User: The target is dimethyladenosine transferase from Blastocystis sp. subtype 4, possibly a single domain of it.

Target sequence: MIRLCFQRKNKTLAAIFKNKNVIEMLEENYQTFCSLNNKVPEDHDLKALVISVLEETGFADSRASKMSIEDFLTLLNAFLSKDIHFA

Starting antibody Fv: VH: QVQLQQPGAELVKPGTSMKLSCKASGYTFTKGSMHWVKQRPGQGLEWIGMISPSIGLTKYNENFKSKATLTVDKSSSTAYMQFSSLTSEDSAVYYCVRQVFNTELFVAVMDYWGQGTTLTVSS VL: DIVLTQSPASLAVSLGQRATISCRASESDDDDDDISLHWYQQKPGQPPKLLIFRVSNLASGIPVRFSGSGSRTDFTLTINPVEADDVATYYCHQTQDGIATFGSGTKLEIK

A model of the two together, with the target as the first chain:
Amino acid sequence: MIRLCFQRKNKTLAAIFKNKNVIEMLEENYQTFCSLNNKVPEDHDLKALVISVLEETGFADSRASKMSIEDFLTLLNAFLSKDIHFA
Amino acid sequence: QVQLQQPGAELVKPGTSMKLSCKASGYTFTKGSMHWVKQRPGQGLEWIGMISPSIGLTKYNENFKSKATLTVDKSSSTAYMQFSSLTSEDSAVYYCVRQVFNTELFVAVMDYWGQGTTLTVSS
Amino acid sequence: DIVLTQSPASLAVSLGQRATISCRASESDDDDDDISLHWYQQKPGQPPKLLIFRVSNLASGIPVRFSGSGSRTDFTLTINPVEADDVATYYCHQTQDGIATFGSGTKLEIK
């Protein structure tokens, strides 16, 4: 997650997660996670879940270079609560 | 229809504490964040802080960290701002403002403002 | 900490003419193309209303005679042509790391 956010440090988190390649990577990670854990993938809209994380945390207009470690941990916990994995 | 209902006016004495309310309806309260803004008579807009109803995360303008505490009650879809030890400098209009995500442009915006509460701190 | 400075503090414009309102941010990243700068209109006795979001995008129901432009630290709200209903105070607004800042405000009057 942090590496992804810092690749475009002058962009907001909304701009980073708007990229369809980022959304596709996260969908692939979800499918791989389910496969490795013998979990049946649920039908979900990953883009809608990403939007809900950015709304709920208030980080949509934030830039990685201006976020604290505590901010990143809050963001990560919010993504994990929606079953969104970065690895 | 989105609505943010605030009491029209509150009159209080200096040195007291008080809780202003903002009741949300017409949308899912946990989707987005709630912001609070101060406006003194004839003055500009000052941002006080924000709260995420979903996770309880708060952020404050440094000038208001010792003055205001933001809370929510999810069961009543109501946001609150509590003042510590009111002074005449706290006399102002206080707005609650919904911030939500615009999905077409992928950006958070403050798209709906309450009508405001006129707070008068009078000795 | 970002400071948004608006100019002029007030202006008087004849009906049918152009009004130009400036907003300057004290800080910007040189490579930042994705700025969360917004404009609000506040008519007397009313709460602020969103006009323009992310520099140049019109909010729903806002007439096309309102427009926004700018980049980096310098932003402009243009009203052309000015109508009587436009008597209001105009604020720019920017969010950074969940911290919001409003500009000093510009009061528009009809000459």
């Amino acid at each position: 997650m942090i590496r992804l956010c810092f690749q475009r440090k002058n962009k907001t988190l909304a701009a980073i997660f708007k990229n369809k390649n980022v959304i596709e990577m996260l969908e692939e990670n979800y499918q791989t996670f389910c496969s490795l854990n013998n979990k049946v993938p649920e039908d979900h809209d990953l883009k809608a879940l990403v939007i809900s994380v950015l709304e709920e945390t208030g980080f949509a207009d934030s830039r990685a270079s201006k976020m604290s470690i505590e901010d990143f941990l809050t963001l990560l916990n919010a993504f994990l609560s929606k079953d969104i994995h970065f690895a | 229809q989105v609505q943010l209902q605030q009491p029209g006016a509150e009159l209080v004495k200096p040195g007291t504490s008080m809780k202003l309310s903002c009741k949300a309806s017409g949308y899912t309260f946990t989707k987005g964040s709630m912001h609070w803004v101060k406006q003194r008579p004839g003055q500009g807009l000052e941002w006080i802080g924000m709260i995420s109803p979903s996770i309880g995360l708060t952020k404050y303008n440094e000038n208001f960290k010792s003055k205001a505490t933001l809370t929510v009650d999810k069961s009543s879809s109501t946001a609150y701002m509590q003042f510590s030890s009111l002074t005449s400098e706290d006399s102002a209009v206080y707005y609650c403002v919904r911030q939500v995500f615009n999905t077409e442009l992928f950006v958070a915006v403050m798209d709906y403002w309450g009508q405001g509460t006129t707070l008068t701190v009078s000795s | 900490d970002i400071v948004l400075t608006q100019s002029p503090a007030s202006l008087a414009v004849s009906l049918g003419q152009r009004a130009t309102i400036s907003c300057r941010a004290s800080e910007s990243d040189d490579d930042d193309d994705d700025i969360s700068l917004h404009w609000y209109q506040q008519k007397p006795g009313q709460p602020p209303k969103l006009l323009i979001f992310r520099v140049s995008n019109l909010a729903s129901g806002i007439p096309v005679r309102f427009s926004g432009s700018g980049s980096r630290t310098d932003f402009t709200l243009t009203i052309n042509p000015v109508e009587a209903d436009d008597v209001a105070t105009y604020y720019c607004h920017q969010t950074q790391d969940g911290i919001a800042t409003f500009g000093s405000g510009t009061k528009l009057e009809i000459k």

All structures and outcomes here are predictions, with no experiment behind them.

With residues numbered sequentially along each chain, heavy (HC) and light (LC), what does HC F101L/LC Q96L do?

Reply: It ranks higher than the start, and both replacements carry forward. In CDR-H3, HC L101 keeps the phenylalanine's packing on target I51, L54 and E55 and its backbone hydrogen bond to E55, giving up A60. In CDR-L3, LC Q96 only grazes target D61, whereas leucine rests against R63. HC K31 also gains a salt bridge with target E55. Either replacement could be responsible.

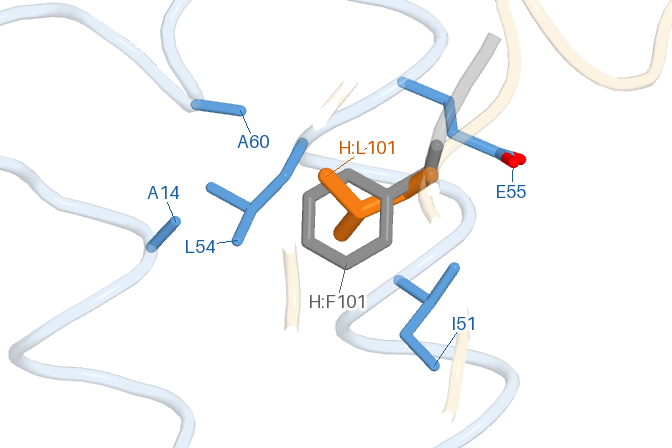
HC F101L near target I51, L54, E55 and A60, with the old side chain gray, the new one orange and target residues blue. Only one of the repeated predictions is pictured each time, with dashes for its possible hydrogen bonds; a bond that most other predictions lack is treated as absent in the text.

User: What about LC D33Y/D97F?

Reply: The pair is predicted to be very harmful and is dropped. LC D33 hardly reaches target K18, but LC D97 hydrogen-bonds to the backbones of target D61 and R63, forms a salt bridge with R63 and lies against K66. The variant cannot be placed reliably, so its contacts are unknown. A bulky ring may be a poor substitute for an acid beside those basic residues.

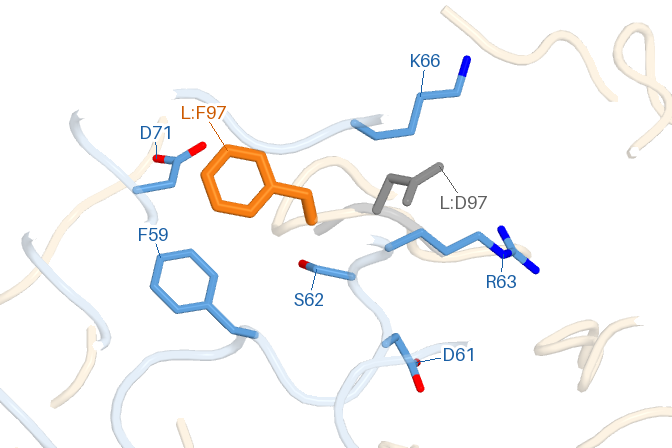
LC D97F with target D61, R63 and K66.

User: And HC T30F/S52D?

Reply: This ranks far lower than the best design so far. HC T30 merely brushes target E56, while HC S52 in CDR-H2 sits against it and hydrogen-bonds to its backbone. No trustworthy pose emerges after the change. Aspartate cannot normally donate that bond and would bring negative charge near a glutamate, though the phenylalanine may also contribute.

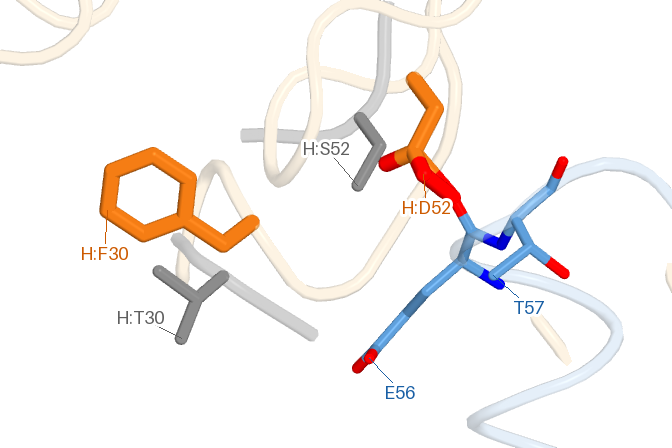
HC T30F/S52D beside target E56 and T57.

User: How does HC S33P/V107T fare?

Reply: It is computed to be favorable, and both replacements are kept. HC S33 in CDR-H1 has only a glancing contact with target E55, whereas proline settles against G58. HC 107 has no lasting contact as either residue. HC K31 gains packing on target E55 and a backbone hydrogen bond with E56, while HC L101 trades target L54 for A60. Proline may fit well against the glycine and steady the loop, but its effect is not isolated.

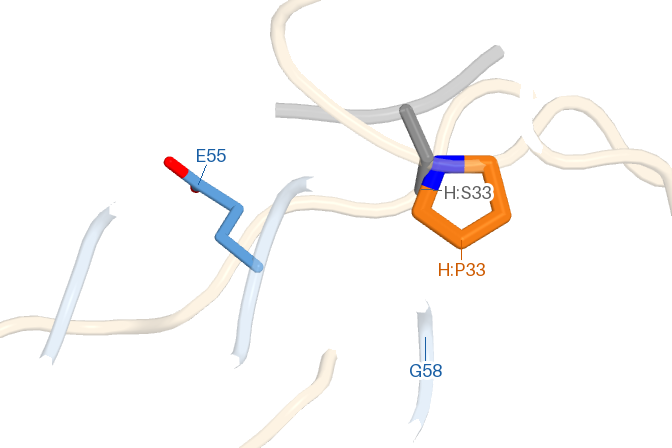
HC S33P with target E55 and G58.

User: What happens with HC S52R/LC D31T?

Reply: The design ranks lower. HC R52 exchanges serine's bond to the target E56 backbone for one to T57 and spreads over T57, G58 and F59. Its neighbours HC I55 and L57 lose their packing there, which suggests crowding. LC T31 also gives up aspartate's salt bridge with target R8 and only skims N10 and K11, so both replacements may carry a cost.

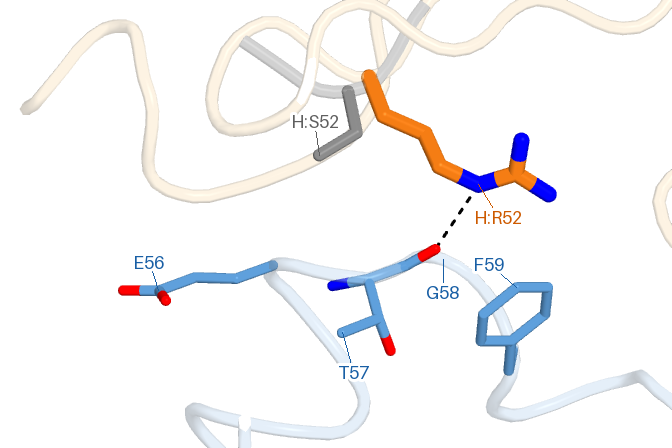
HC S52R alongside target E56, T57, G58 and F59.

User: What does HC F106Y/A108M do?

Reply: It is predicted to be helpful and becomes the best design so far. In CDR-H3, HC F106 touches target A14, K18, K47, I51 and L54, of which tyrosine retains K18 and I51. HC A108 makes no stable contact, but the longer methionine reaches target E55 and A60. A repulsive approach between LC R54 and target K18 also disappears. The added reach and eased repulsion could explain the gain, though neither replacement can be credited alone.

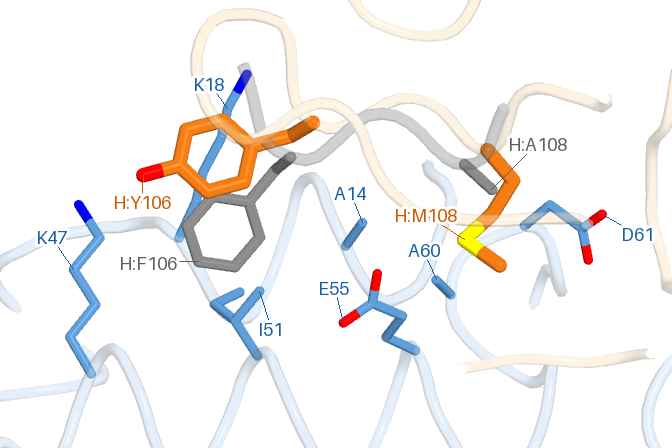
HC F106Y/A108M among target K18, I51, E55 and A60.

User: And HC S52K/LC D34L?

Reply: That combination is computed to be unfavorable. HC K52 bonds to the backbones of target T57 and G58 instead of E56. HC K59 loses its salt bridge with target D71, and HC L101 its bond to target E55. In CDR-L1, LC D34 lies against target K11 and hydrogen-bonds to T12, while leucine touches A15 instead. As with arginine, a long side chain at HC 52 seems to disturb surrounding contacts.

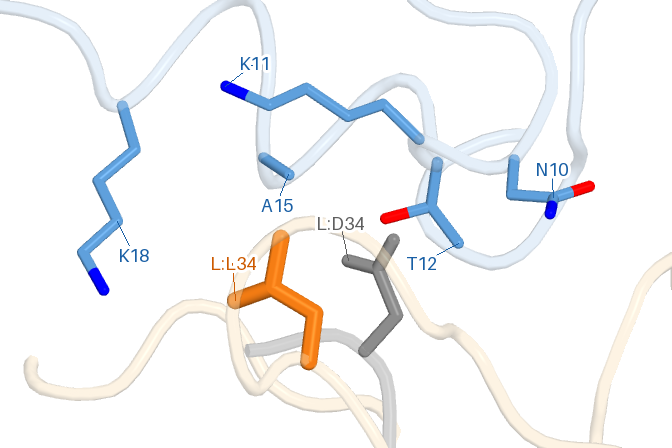
LC D34L near target K11, T12 and A15.

User: How about LC D34E/A59E?

Reply: The ranking hardly moves, so the pair is not adopted. LC E34 loses aspartate's contacts with target K11 and T12, and its backbone bonds to R63. LC 59 in CDR-L2 has no steady contact either way. The bonds to target T12 appear dispensable.

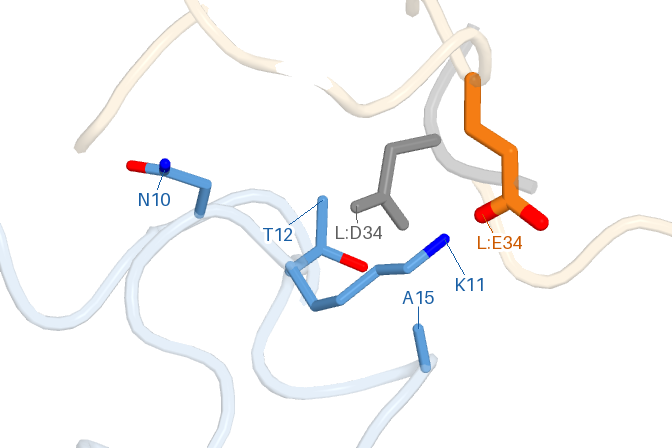
LC D34E with target N10, K11, T12 and A15.

User: What comes of HC S52A/LC L96P?

Reply: It is predicted to be harmless, with no gain to carry forward. HC A52 still touches target T57 but lacks serine's bond to the E56 backbone, and LC P96 loses leucine's contact with target R63. Since designs with aspartate, arginine or lysine at HC 52 all fall back, small size there probably matters more than the hydrogen bond.

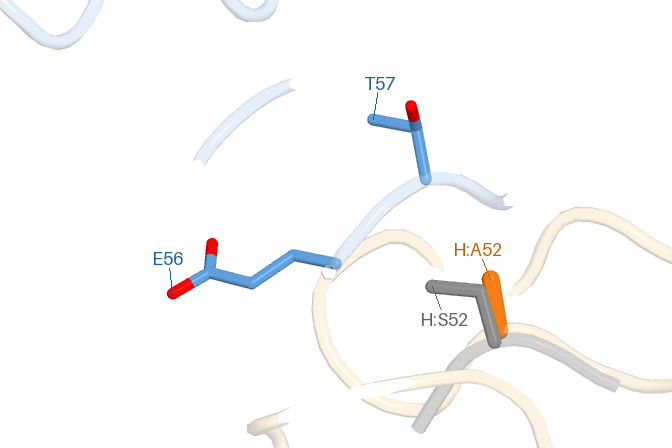
HC S52A beside target E56 and T57.

User: And HC I55V/L57D?

Reply: This trial ranks lower. HC V55 keeps isoleucine's contact with target T57 and adds T74. HC L57 rests on target F59, whereas aspartate abandons that hydrophobic contact and sits near the similarly charged D71. That mismatch is the likelier cause, although LC D34 also loses some contact with target T12.

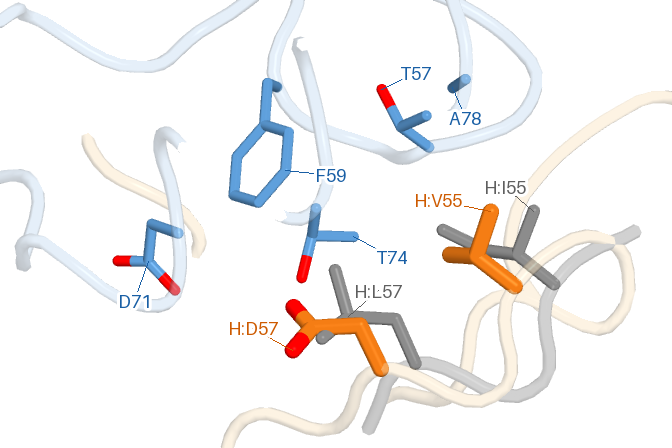
HC I55V/L57D with target T57, F59, D71 and T74.

User: What is the outcome for HC K31Y/L101Y?

Reply: It is computed to be strongly unfavorable. HC K31 lies along target E55 and forms a salt bridge with it, while tyrosine scarcely meets E55 or E56. HC Y101 keeps leucine's contacts and adds target A14 and A60, but HC Y106 comes off target I51. The lost charge pair is a plausible cause, and crowding within CDR-H3 may add to it.

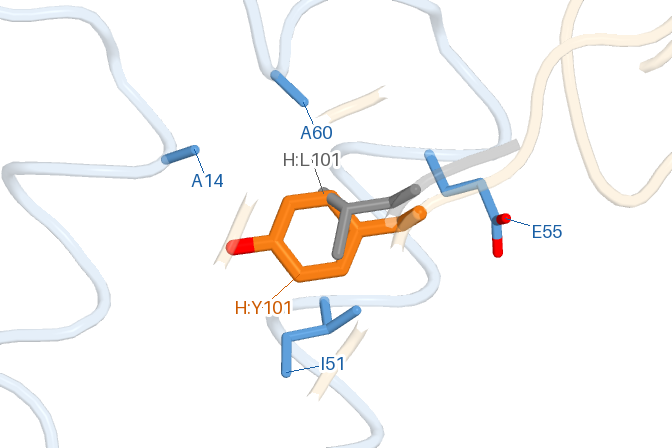
HC L101Y among target A14, I51, E55 and A60.

User: What about HC I55V/L101F?

Reply: It ranks level with the best design so far, which stays. HC V55 again adds target T74, and HC F101 adds target A60 to leucine's I51 and E55. HC Y106 gains bonds to the target backbone at A14 and K18, while LC D34 loses some contact with target T12. A ring evidently fits at HC 101, so the preceding drop more likely reflects HC K31Y or the hydroxyl of HC Y101.

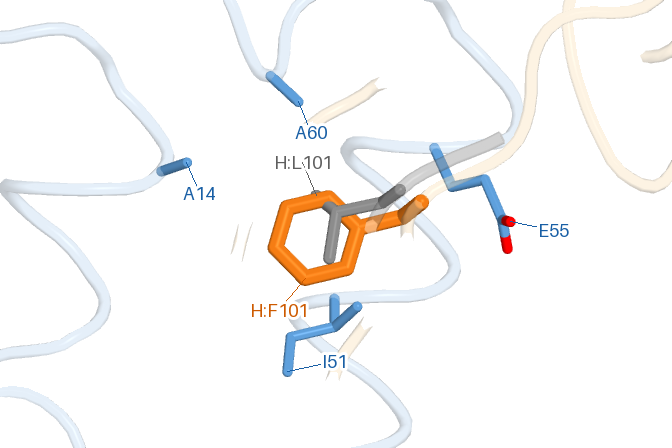
HC L101F among target A14, I51, E55 and A60.

User: How does HC T30H/S54I do?

Reply: The pair is predicted to be harmful. Histidine at HC 30, like threonine, only grazes target E56. HC I54 still lies against E56 but cannot make serine's hydrogen bond to it, and HC S52 slips off target T57. A small hydroxyl probably suits this carboxylate better than a branched hydrocarbon does.

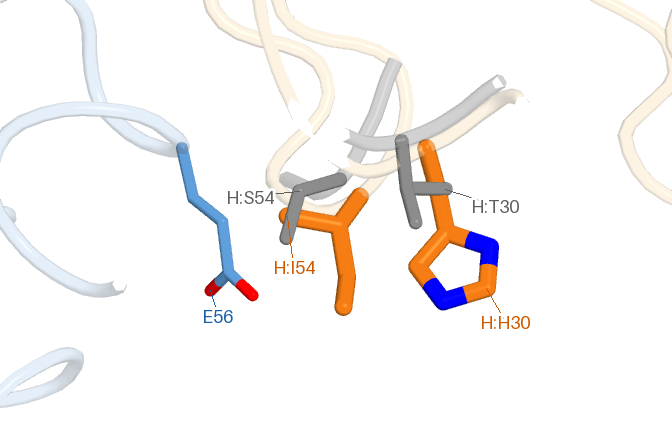
HC T30H/S54I around target E56.

User: And HC P33H/V100S?

Reply: It ranks lower. HC H33 leaves proline's spot on target G58 to touch E56 and bond to the E55 and E56 backbones. HC S100 loses valine's faint contact with target E55. The binder shifts, and although HC N102 gains contacts, HC K31 loses its packing and salt bridge with target E55. Histidine may be too large to preserve the earlier fit.

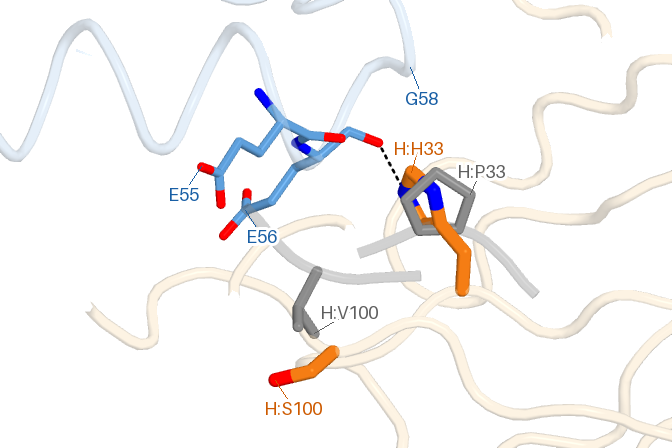
HC P33H/V100S with target E55, E56 and G58.

User: What does HC I55F/LC D97L give?

Reply: The change is computed to be neutral and is not kept. HC F55 extends beyond target T57 to V53, E56, A78 and K82. LC L97 gives up aspartate's polar links to target D61 and R63, instead lying against F59, S62, K66 and M67, with a backbone bond to S62. New packing may offset the lost bonds, so an acid at LC 97 is not essential in this pairing.

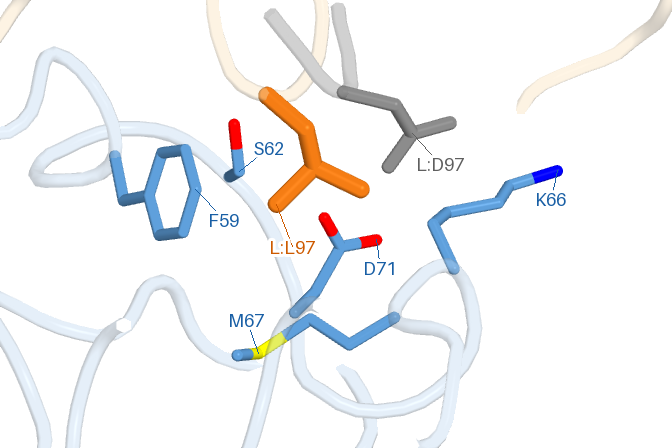
LC D97L near target F59, S62, K66 and M67, with the old binder laid onto the new pose.

User: How about HC I55V/LC L96S?

Reply: It is predicted to be harmless but no better. HC V55 again touches target T57 and T74, and LC S96 swaps leucine's packing on target R63 for a slight brush with D61. Valine's repeated tolerance points to HC L57D as the earlier liability. With leucine now replaceable at both LC 96 and HC 101, the contacts leave the first trial's gain unresolved.

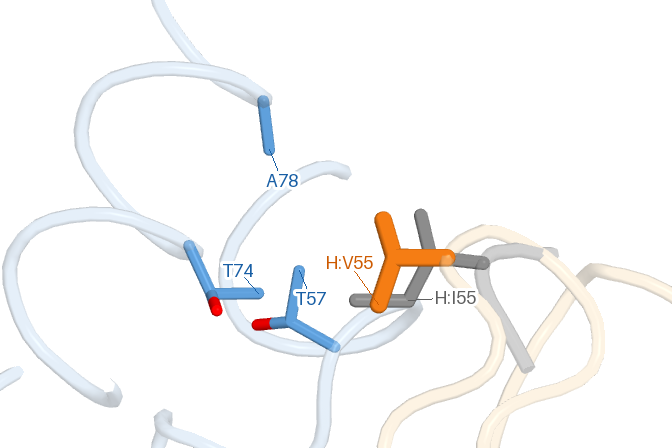
HC I55V beside target T57, T74 and A78.

User: And LC D33Y/D34E?

Reply: The design ranks about the same and is not adopted. LC Y33 loses aspartate's salt bridge with target K11 and hardly reaches N10 and T12. LC E34 lets go of target K11 and T12, while LC D30 picks up target N10. This stretch of CDR-L1 seems forgiving, which makes LC D97F the likelier cause of the second trial's steep drop.

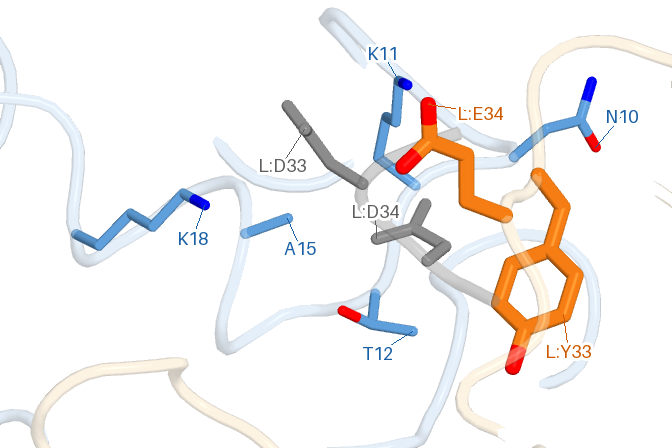
LC D33Y/D34E near target N10, K11 and T12.

User: Which design is best overall?

Reply: The one carrying HC S33P/F101L/F106Y/V107T/A108M and LC Q96L. It ranks far higher than the start, and its interface is predicted with confidence.

Final sequence: VH: QVQLQQPGAELVKPGTSMKLSCKASGYTFTKGPMHWVKQRPGQGLEWIGMISPSIGLTKYNENFKSKATLTVDKSSSTAYMQFSSLTSEDSAVYYCVRQVLNTELYTMVMDYWGQGTTLTVSS VL: DIVLTQSPASLAVSLGQRATISCRASESDDDDDDISLHWYQQKPGQPPKLLIFRVSNLASGIPVRFSGSGSRTDFTLTINPVEADDVATYYCHQTLDGIATFGSGTKLEIK

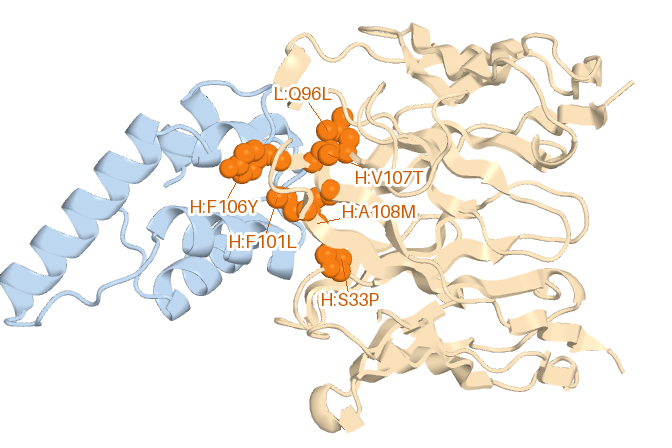
The whole final complex, with the target pale blue, the binder pale orange and side chains that differ from the start as orange spheres.

User: What does this target want from a binder?

Reply: The predictions favor a close heavy-chain fit around target E55 through A60, though paired replacements make each preference an inference. The acidic residues suit a positive charge at HC 31, facing target E55, and a small hydrogen-bond donor at HC 54, facing target E56. Compact residues fit nearby: proline at HC 33 and serine or alanine at HC 52.

Hydrophobic packing comes from HC L57 on target F59, leucine or phenylalanine at HC 101 on target I51, HC Y106 on target K18 and I51, and HC M108 on target E55 and A60. Charge pairs flank this core, joining HC K59 to target D71, LC D31 to target R8 and K11, and LC D97 to target R63. There is room for variation at HC 55 and at LC 33, 34 and 96.

The predictions disfavor long or charged residues at HC 52, an acid at HC 57, bulk at HC 33 or 54, loss of the HC K31 salt bridge, and probably phenylalanine at LC 97, where leucine can be tolerated.